Nanobody substitutions against an XRE family regulator

The binder covers a mostly helical patch of an XRE family transcriptional regulator from Limnoglobus roseus, where small and hydrophobic residues lie among charged ones and short loops. Nothing here is assayed: the structures and all effects on binding are a model's predictions.

Target: MPFSGQKMRELREEAGVDREQLANEVGSTKQYISHLENGVKKNPAFDLVERLAKALGTECTAFAADGVAEQEEPPTPKKKPRK

Starting nanobody: QVQLQESGGGLVMTGGSLRLSCAVSGRSGSYLNVAWFRQAPGKEREFVSGMRSDDGITYSADSVKDRFTISRDKTKNTVYLQMNSLKPEDTAVYYCAARVPLSSLTTWPESQFRYWGQGTQVTVSS

Predicted starting complex, target first:
């Protein structure tokens, strides 16, 4: 699943959560969260993506990059990448 | 773009019961901590009852904990407040609110809730 740091940033800001709060919640650093949001880091581990989704009250598919459509198969809580 | 909509308020006699509903849209409310707050005329808004997203553990203010029960129907994406043994002091506008389930958020101050409904009036007459 291609990860969109922009979608993560949008969800985090909508929720009123700063980067430090999110980093502490998921066991990361403020710098790494910033790098994900700005596109400097592009391939977070799947378990980190799961923790990010839980922390922001959503499903992992909310972080799917634009231009990657969900497959027609039934939705799952852990979406697989699509080309 | 979480949206919350309360319903079920109204006029009820002392000793009566009402059930409030909070419809959650935009995403599953089961991923969010959901709480009820209320504001009586001339008073500050206060916490009533809340439910944690993943384990369903509930918390209630001392003034209501033996009379009010928060619950959730995941299939309808709806949170309820069952209010029994109502008193005139329970007269207030009741608000449904939600927040993301950060572990650092261990108490229920209204300032920690990003998403709010418009409120529903409950009036308890003598």
């Amino acid at each position: 699943m291609p990860f969109s740091g922009q979608k993560m940033r949008e969800l985090r800001e909508e929720a009123g959560v700063d980067r430090e709060q999110l980093a502490n919640e998921v066991g990361s650093t403020k710098q790494y969260i910033s790098h994900l949001e700005n596109g400097v880091k592009k391939n977070p581990a799947f378990d980190l993506v799961e923790r990010l989704a839980k922390a922001l009250g959503t499903e992992c598919t909310a972080f799917a990059a634009d231009g990657v459509a969900e497959q027609e198969e039934p939705p799952t809580p852990k979406k697989k990448p699509r080309k | 773009q979480v949206q919350l909509q309360e319903s079920g308020g109204g006029l009820v006699m002392t000793g009566g019961s009402l059930r409030l509903s909070c419809a959650v849209s935009g995403r599953s409310g089961s991923y969010l901590n959901v709480a009820w707050f209320r504001q009586a005329p001339g008073k500050e808004r206060e916490f009533v009852s809340g439910m944690r997203s993943d384990d369903g553990i509930t918390y209630s203010a001392d003034s209501v904990k033996d009379r009010f029960t928060i619950s959730r129907d995941k299939t309808k994406n709806t949170v309820y407040l069952q209010m029994n043994s109502l008193k005139p002091e329970d007269t207030a506008v009741y608000y449904c609110a939600a927040r993301v389930p950060l572990s650092s958020l261990t108490t229920w101050p209204e300032s920690q809730f990003r998403y709010w409904g418009q409120g529903t009036q409950v009036t308890v007459s003598s």

Numbering is sequential along each chain, not by an antibody scheme. The covered surface includes the target's Glu14 to Val17, Gln21, Glu25 and Ala55 to Glu59. Each round changes one binder residue in the best design so far.

1. Problem: Ser53 in CDR2 has no lasting contact with the target. Is predicted binding lost with Ser53→Ala? Solution: No, it's gained, and the substitution is carried forward. Alanine makes no lasting contact either, so the interface does not explain the gain.

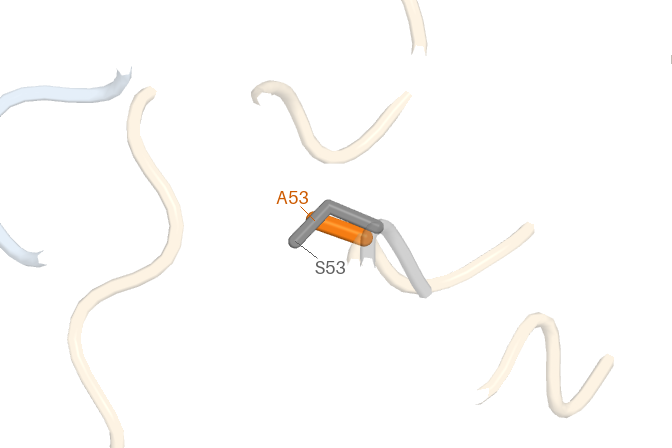
Ser53→Ala, with the old side chain gray and the new one orange; target residues, blue in close-ups, are too distant to appear. Throughout, dashed lines are the polar contacts of just the one model drawn; the discussion ignores those that don't recur across predictions.

2. Problem: Tyr31 in CDR1 lies against the target's Gly57, Thr58 and Glu59, hydrogen-bonding to Glu59. Is the Tyr31→Pro variant predicted to bind worse than the best design so far? Solution: Yes, far worse. No reliable complex emerges. Proline removes the aromatic surface and may also distort the loop.

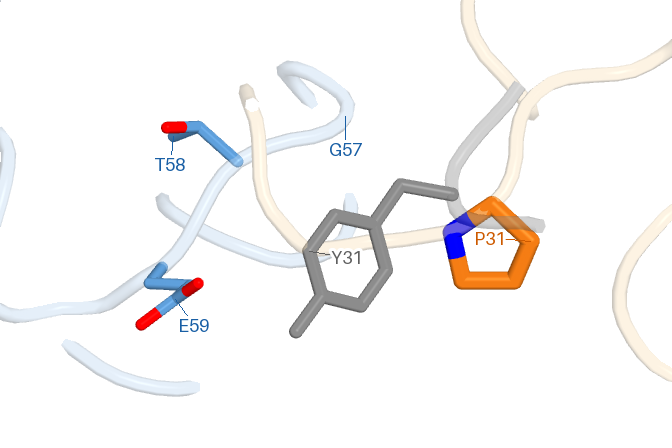
Tyr31→Pro beside the target's Gly57, Thr58 and Glu59.

3. Problem: Ser28 in CDR1 makes no consistent target contact. Might Ser28→Pro be expected to weaken binding? Solution: No; the variant should bind better, and it is kept. Proline also stays off the target, and the binder's Arg27 stops resting on Gly57. Contacts offer no explanation, though proline may stiffen the loop helpfully.

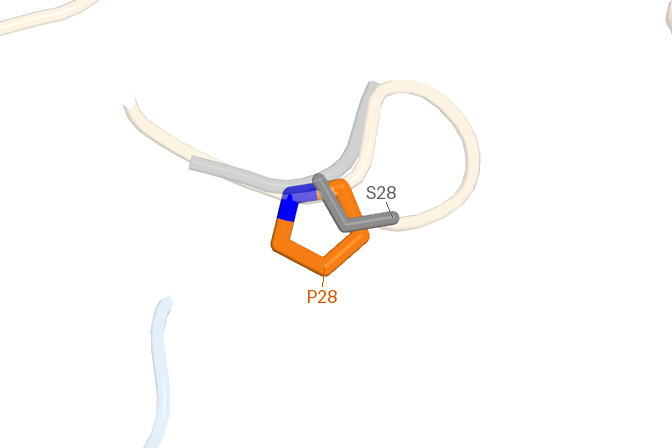
Ser28→Pro, with no target residue near enough to draw.

4. Problem: Ile57 in CDR2 does not steadily touch the target. Does Ile57→Ser reduce predicted affinity? Solution: No, it stays about the same, and Ile57 remains. Serine forms no lasting contact. A salt bridge between the binder's Asp54 and the target's Lys54 disappears, suggesting that it contributes little.

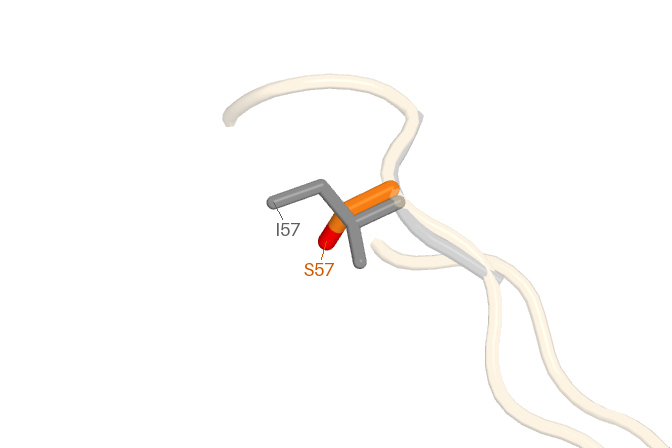
Ile57→Ser, with no target residue in range.

5. Problem: Arg27 in CDR1 forms a salt bridge with the target's Glu14, hydrogen-bonds to the backbone of Leu56 and Gly57, and rests on Thr58. Is modelled binding lost with Arg27→Ser? Solution: Yes, it declines sharply. Serine only grazes Gly57, and the binder's Tyr115 loses its hydrogen bond to Glu14. Arginine's reach and charge probably tie these two target segments to the binder.

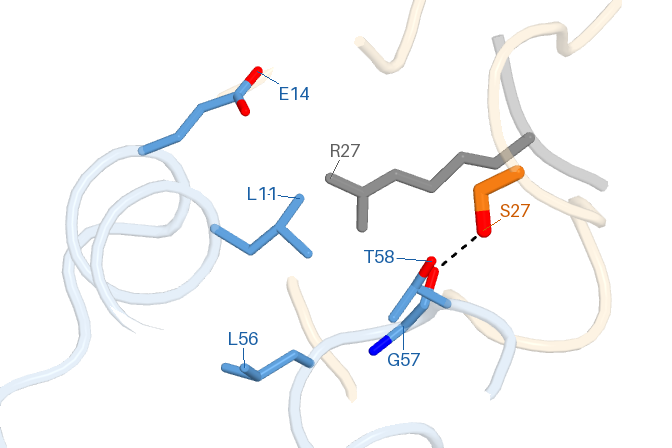
Arg27→Ser near the target's Glu14, Leu56, Gly57 and Thr58.

6. Problem: Leu102 in CDR3 nestles against the target's Val17, Gln21, Glu25 and Ala55. Is the Leu102→Asp variant computed to be a worse binder? Solution: Yes, much worse. The model cannot place it with confidence. Aspartate would put a negative charge against hydrophobic side chains and near Glu25, both likely costly.

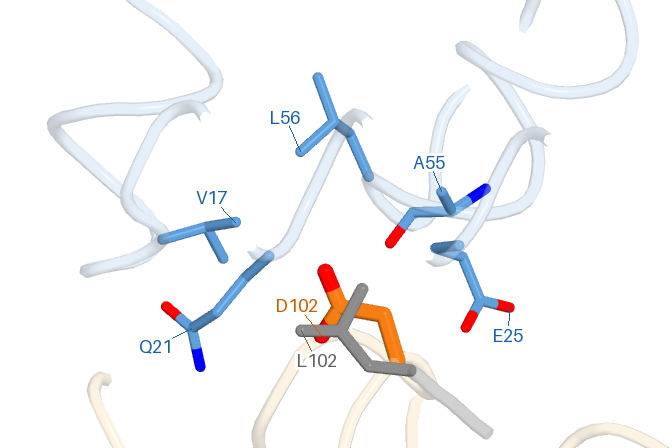
Leu102→Asp laid onto the earlier pose, by the target's Val17, Gln21, Glu25 and Ala55.

7. Problem: Tyr31 now rests along the target's Gly57, Thr58 and Glu59. Might the Tyr31→Asn variant be expected to bind more poorly? Solution: Yes, poorer binding is expected. Asparagine retains only Gly57, apparently being too small to cover this loop.

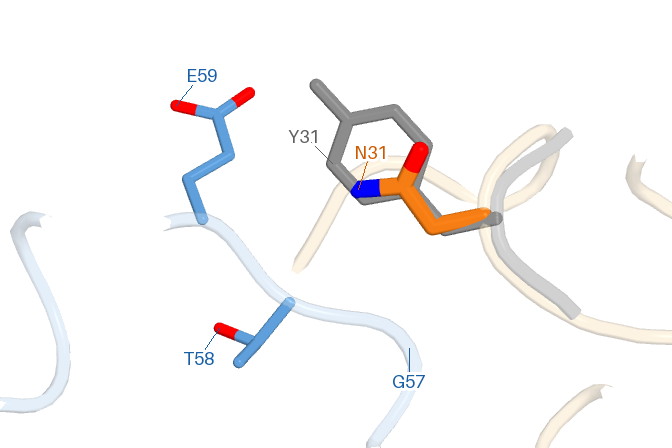
Tyr31→Asn with the target's Gly57, Thr58 and Glu59.

8. Problem: Pro101 in CDR3 lightly brushes the target's Glu25, Lys54, Ala55 and Gly57. Does Pro101→Gly reduce computed affinity? Solution: Yes, greatly, and no dependable binding arrangement is found. Proline's rigidity may position its neighbours Val100 and Leu102, whereas glycine would let the loop flex.

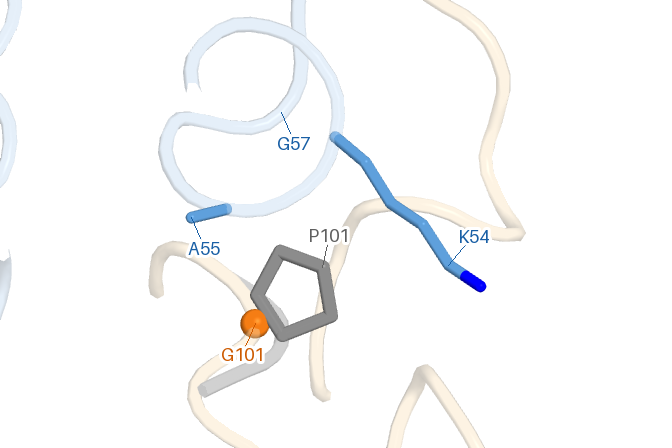
Pro101→Gly near the target's Lys54, Ala55 and Gly57.

9. Problem: Val100 in CDR3 sits against the target's Ala15 and Leu56. Is predicted binding lost with Val100→Ile? Solution: Yes, it falls steeply. Isoleucine keeps both contacts and adds Val17, while the binder's Pro101 settles onto Gly57 and its Leu102 leaves Gln21. The extra carbon may crowd a snug site and shift the loop.

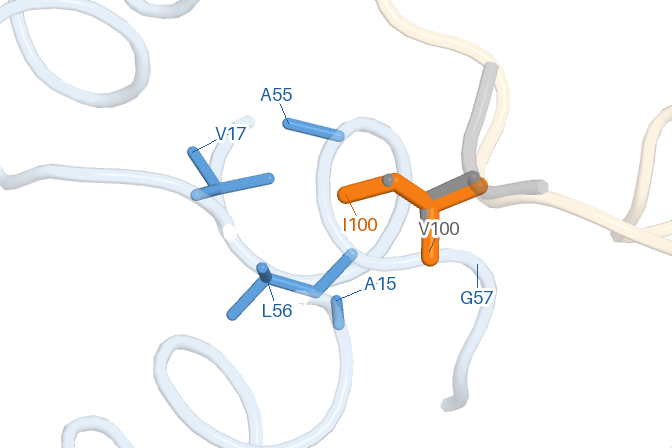
Val100→Ile among the target's Ala15, Val17 and Leu56.

10. Problem: The binder's Asp54 in CDR2 forms a salt bridge with the target's Lys54. Is the Asp54→Gln variant predicted to bind worse? Solution: No, the two are comparable, and Asp54 stays. Glutamine has no lasting contact, so the bridge again looks dispensable, perhaps because water competes for both charges.

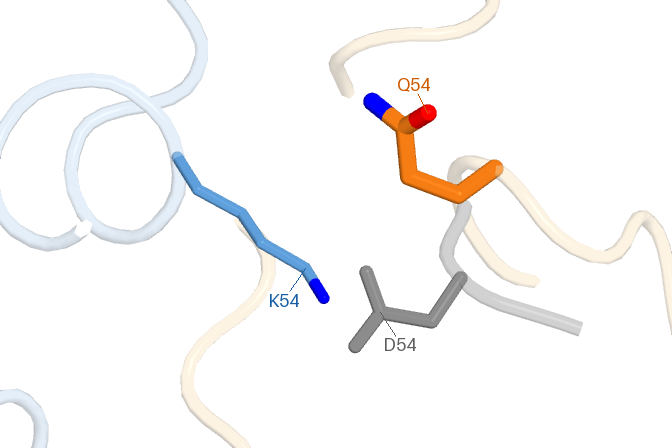
The binder's Asp54→Gln opposite the target's Lys54.

11. Problem: Arg114 in CDR3 hydrogen-bonds to the backbone of the target's Glu14 and lies over Ala15 and Gly16. Might Arg114→Leu be expected to weaken binding? Solution: Yes, much poorer binding is expected. Leucine keeps only Ala15, and the binder's Tyr115 loses its bond to Glu14, although Pro101 now presses on Gly57. This helix end probably suits a long, positive side chain.

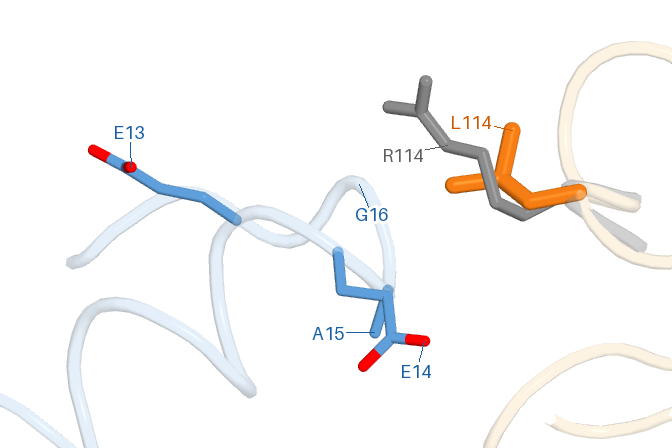
Arg114→Leu by the target's Glu14, Ala15 and Gly16.

12. Problem: Tyr115 in CDR3 leans on the target's Glu14 and hydrogen-bonds to it. Does Tyr115→Arg reduce modelled affinity? Solution: Yes, severely, leaving no trustworthy complex. Although arginine complements glutamate's charge, it may fit less well than tyrosine's ring and hydroxyl, especially with the binder's Arg27 and Arg114 nearby.

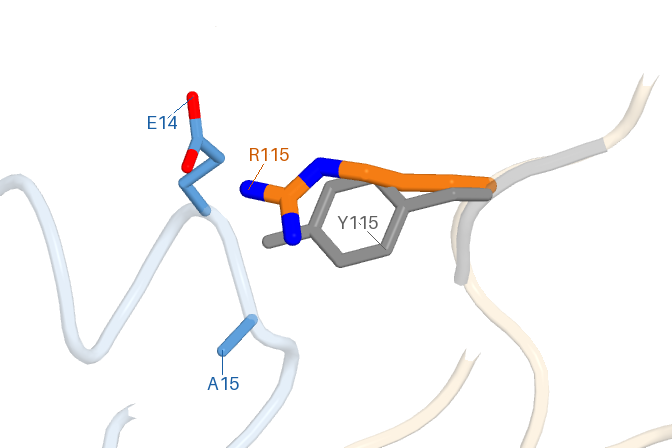
Tyr115→Arg laid onto the earlier pose, beside the target's Glu14 and Ala15.

13. Problem: Tyr31 spans the target's Gly57 to Glu59. Is predicted binding lost with Tyr31→His? Solution: Yes, it declines. Histidine touches Gly57 and Glu59 but misses Thr58, so a smaller ring seems an incomplete replacement.

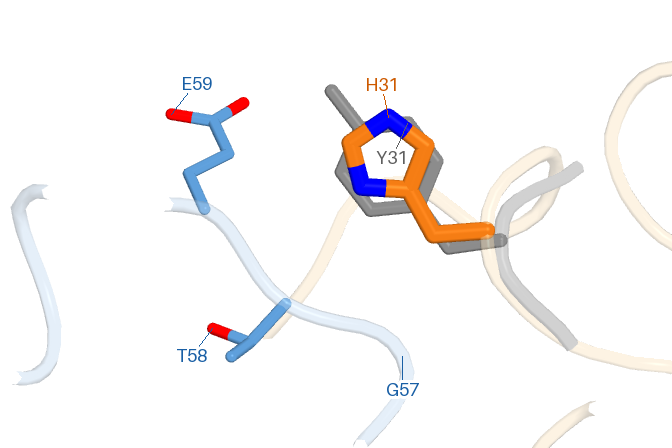
Tyr31→His against the target's Gly57, Thr58 and Glu59.

14. Problem: Tyr115 offers the target's Glu14 both a ring and a hydrogen bond. Is the Tyr115→Leu variant predicted to bind worse? Solution: Yes, far worse. Leucine makes no lasting contact, and the binder's Arg114 loses its bond to the Glu14 backbone, while Pro101 gains contact with Gly57. As with arginine, tyrosine's shape and hydroxyl are probably missed.

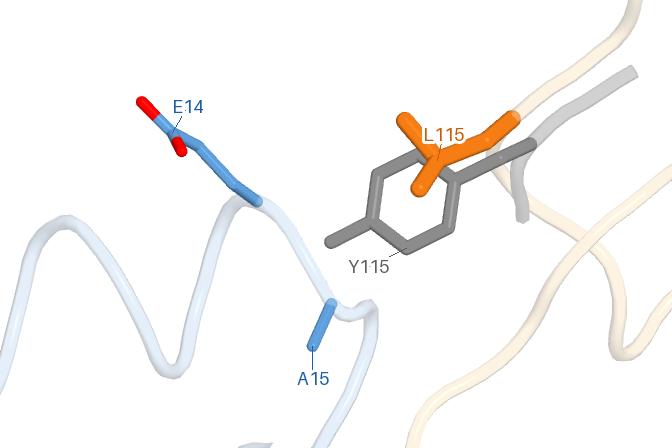
Tyr115→Leu near the target's Glu14 and Ala15.

15. Problem: Tyr31 covers the target's Gly57, Thr58 and Glu59. Might the Tyr31→Ser variant be expected to bind more poorly? Solution: Yes, weaker binding is expected. Serine touches Gly57 and hydrogen-bonds to its backbone, but that evidently cannot replace the broad coverage that every replacement here seems to lack.

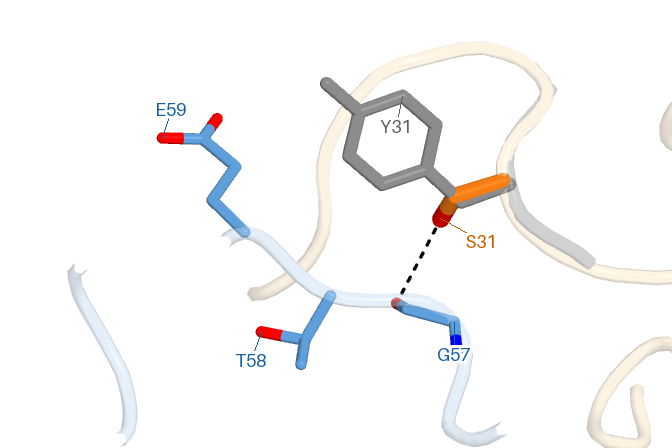
Tyr31→Ser alongside the target's Gly57, Thr58 and Glu59.

16. Problem: Leu105 in CDR3 has no persistent target contact. Does Leu105→Tyr reduce predicted affinity? Solution: No, it raises it, and the substitution is kept. Tyrosine skims the target's Gly16, Val17 and Gln21, while the binder's Leu102 leaves Gln21 and its Arg114 loses the bond to the Glu14 backbone. The ring may extend the interface, though such light contacts explain little.

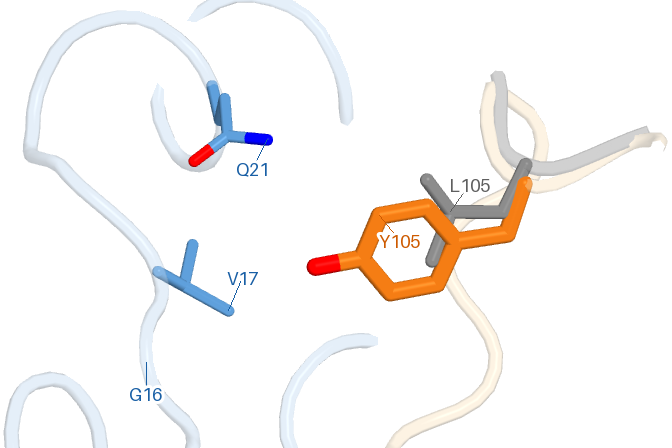
Leu105→Tyr near the target's Gly16, Val17 and Gln21.

17. Problem: Leu32 in CDR1 just grazes the target's Gly57. Is computed binding lost with Leu32→Gln? Solution: Yes, it drops sharply. Glutamine hydrogen-bonds to the Gly57 backbone, and the binder's Pro101 also settles against Gly57. These gains do not explain the drop; leucine may support the binder's own loops.

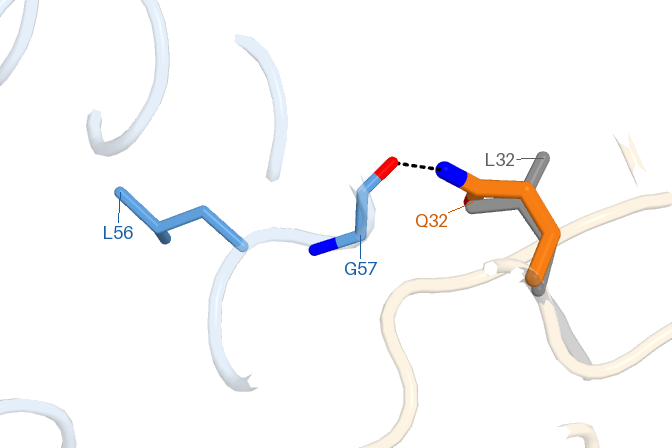
Leu32→Gln beside the target's Leu56 and Gly57.

The best design overall combines Ser53→Ala, Ser28→Pro and Leu105→Tyr. It is predicted to bind far better than the start, with a confidently modelled interface.

Final nanobody: QVQLQESGGGLVMTGGSLRLSCAVSGRPGSYLNVAWFRQAPGKEREFVSGMRADDGITYSADSVKDRFTISRDKTKNTVYLQMNSLKPEDTAVYYCAARVPLSSYTTWPESQFRYWGQGTQVTVSS

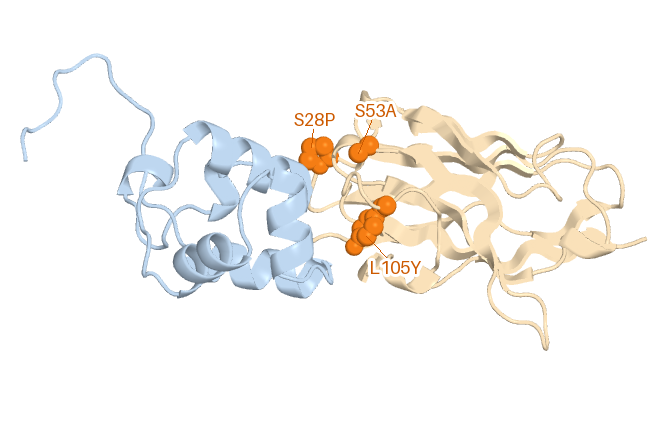
The final complex, target pale blue and binder pale orange, with side chains that differ from the start as orange spheres.

The predictions favor a binder that surrounds the target's Glu14 and Ala15 with a long, positive Arg27 and Arg114 and an aromatic, hydrogen-bonding Tyr115. They favor the broad ring of Tyr31 over the target's Gly57 to Glu59, compact Val100 against Ala15 and Leu56, and hydrophobic Leu102 against Val17 and Ala55. The binder's Ser103 hydrogen-bonds to Glu25 but is untested. Rigid Pro101 and hydrophobic Leu32 appear to support this arrangement, while Asp54 and Ile57 tolerate the changes tried.

The predicted gains all come from positions that initially lack lasting target contact. The predictions argue against shrinking the side chains that carry the interface, enlarging Val100, loosening position 101, putting a negative charge at 102, or trading a hydrophobic residue at 32 for an extra hydrogen bond.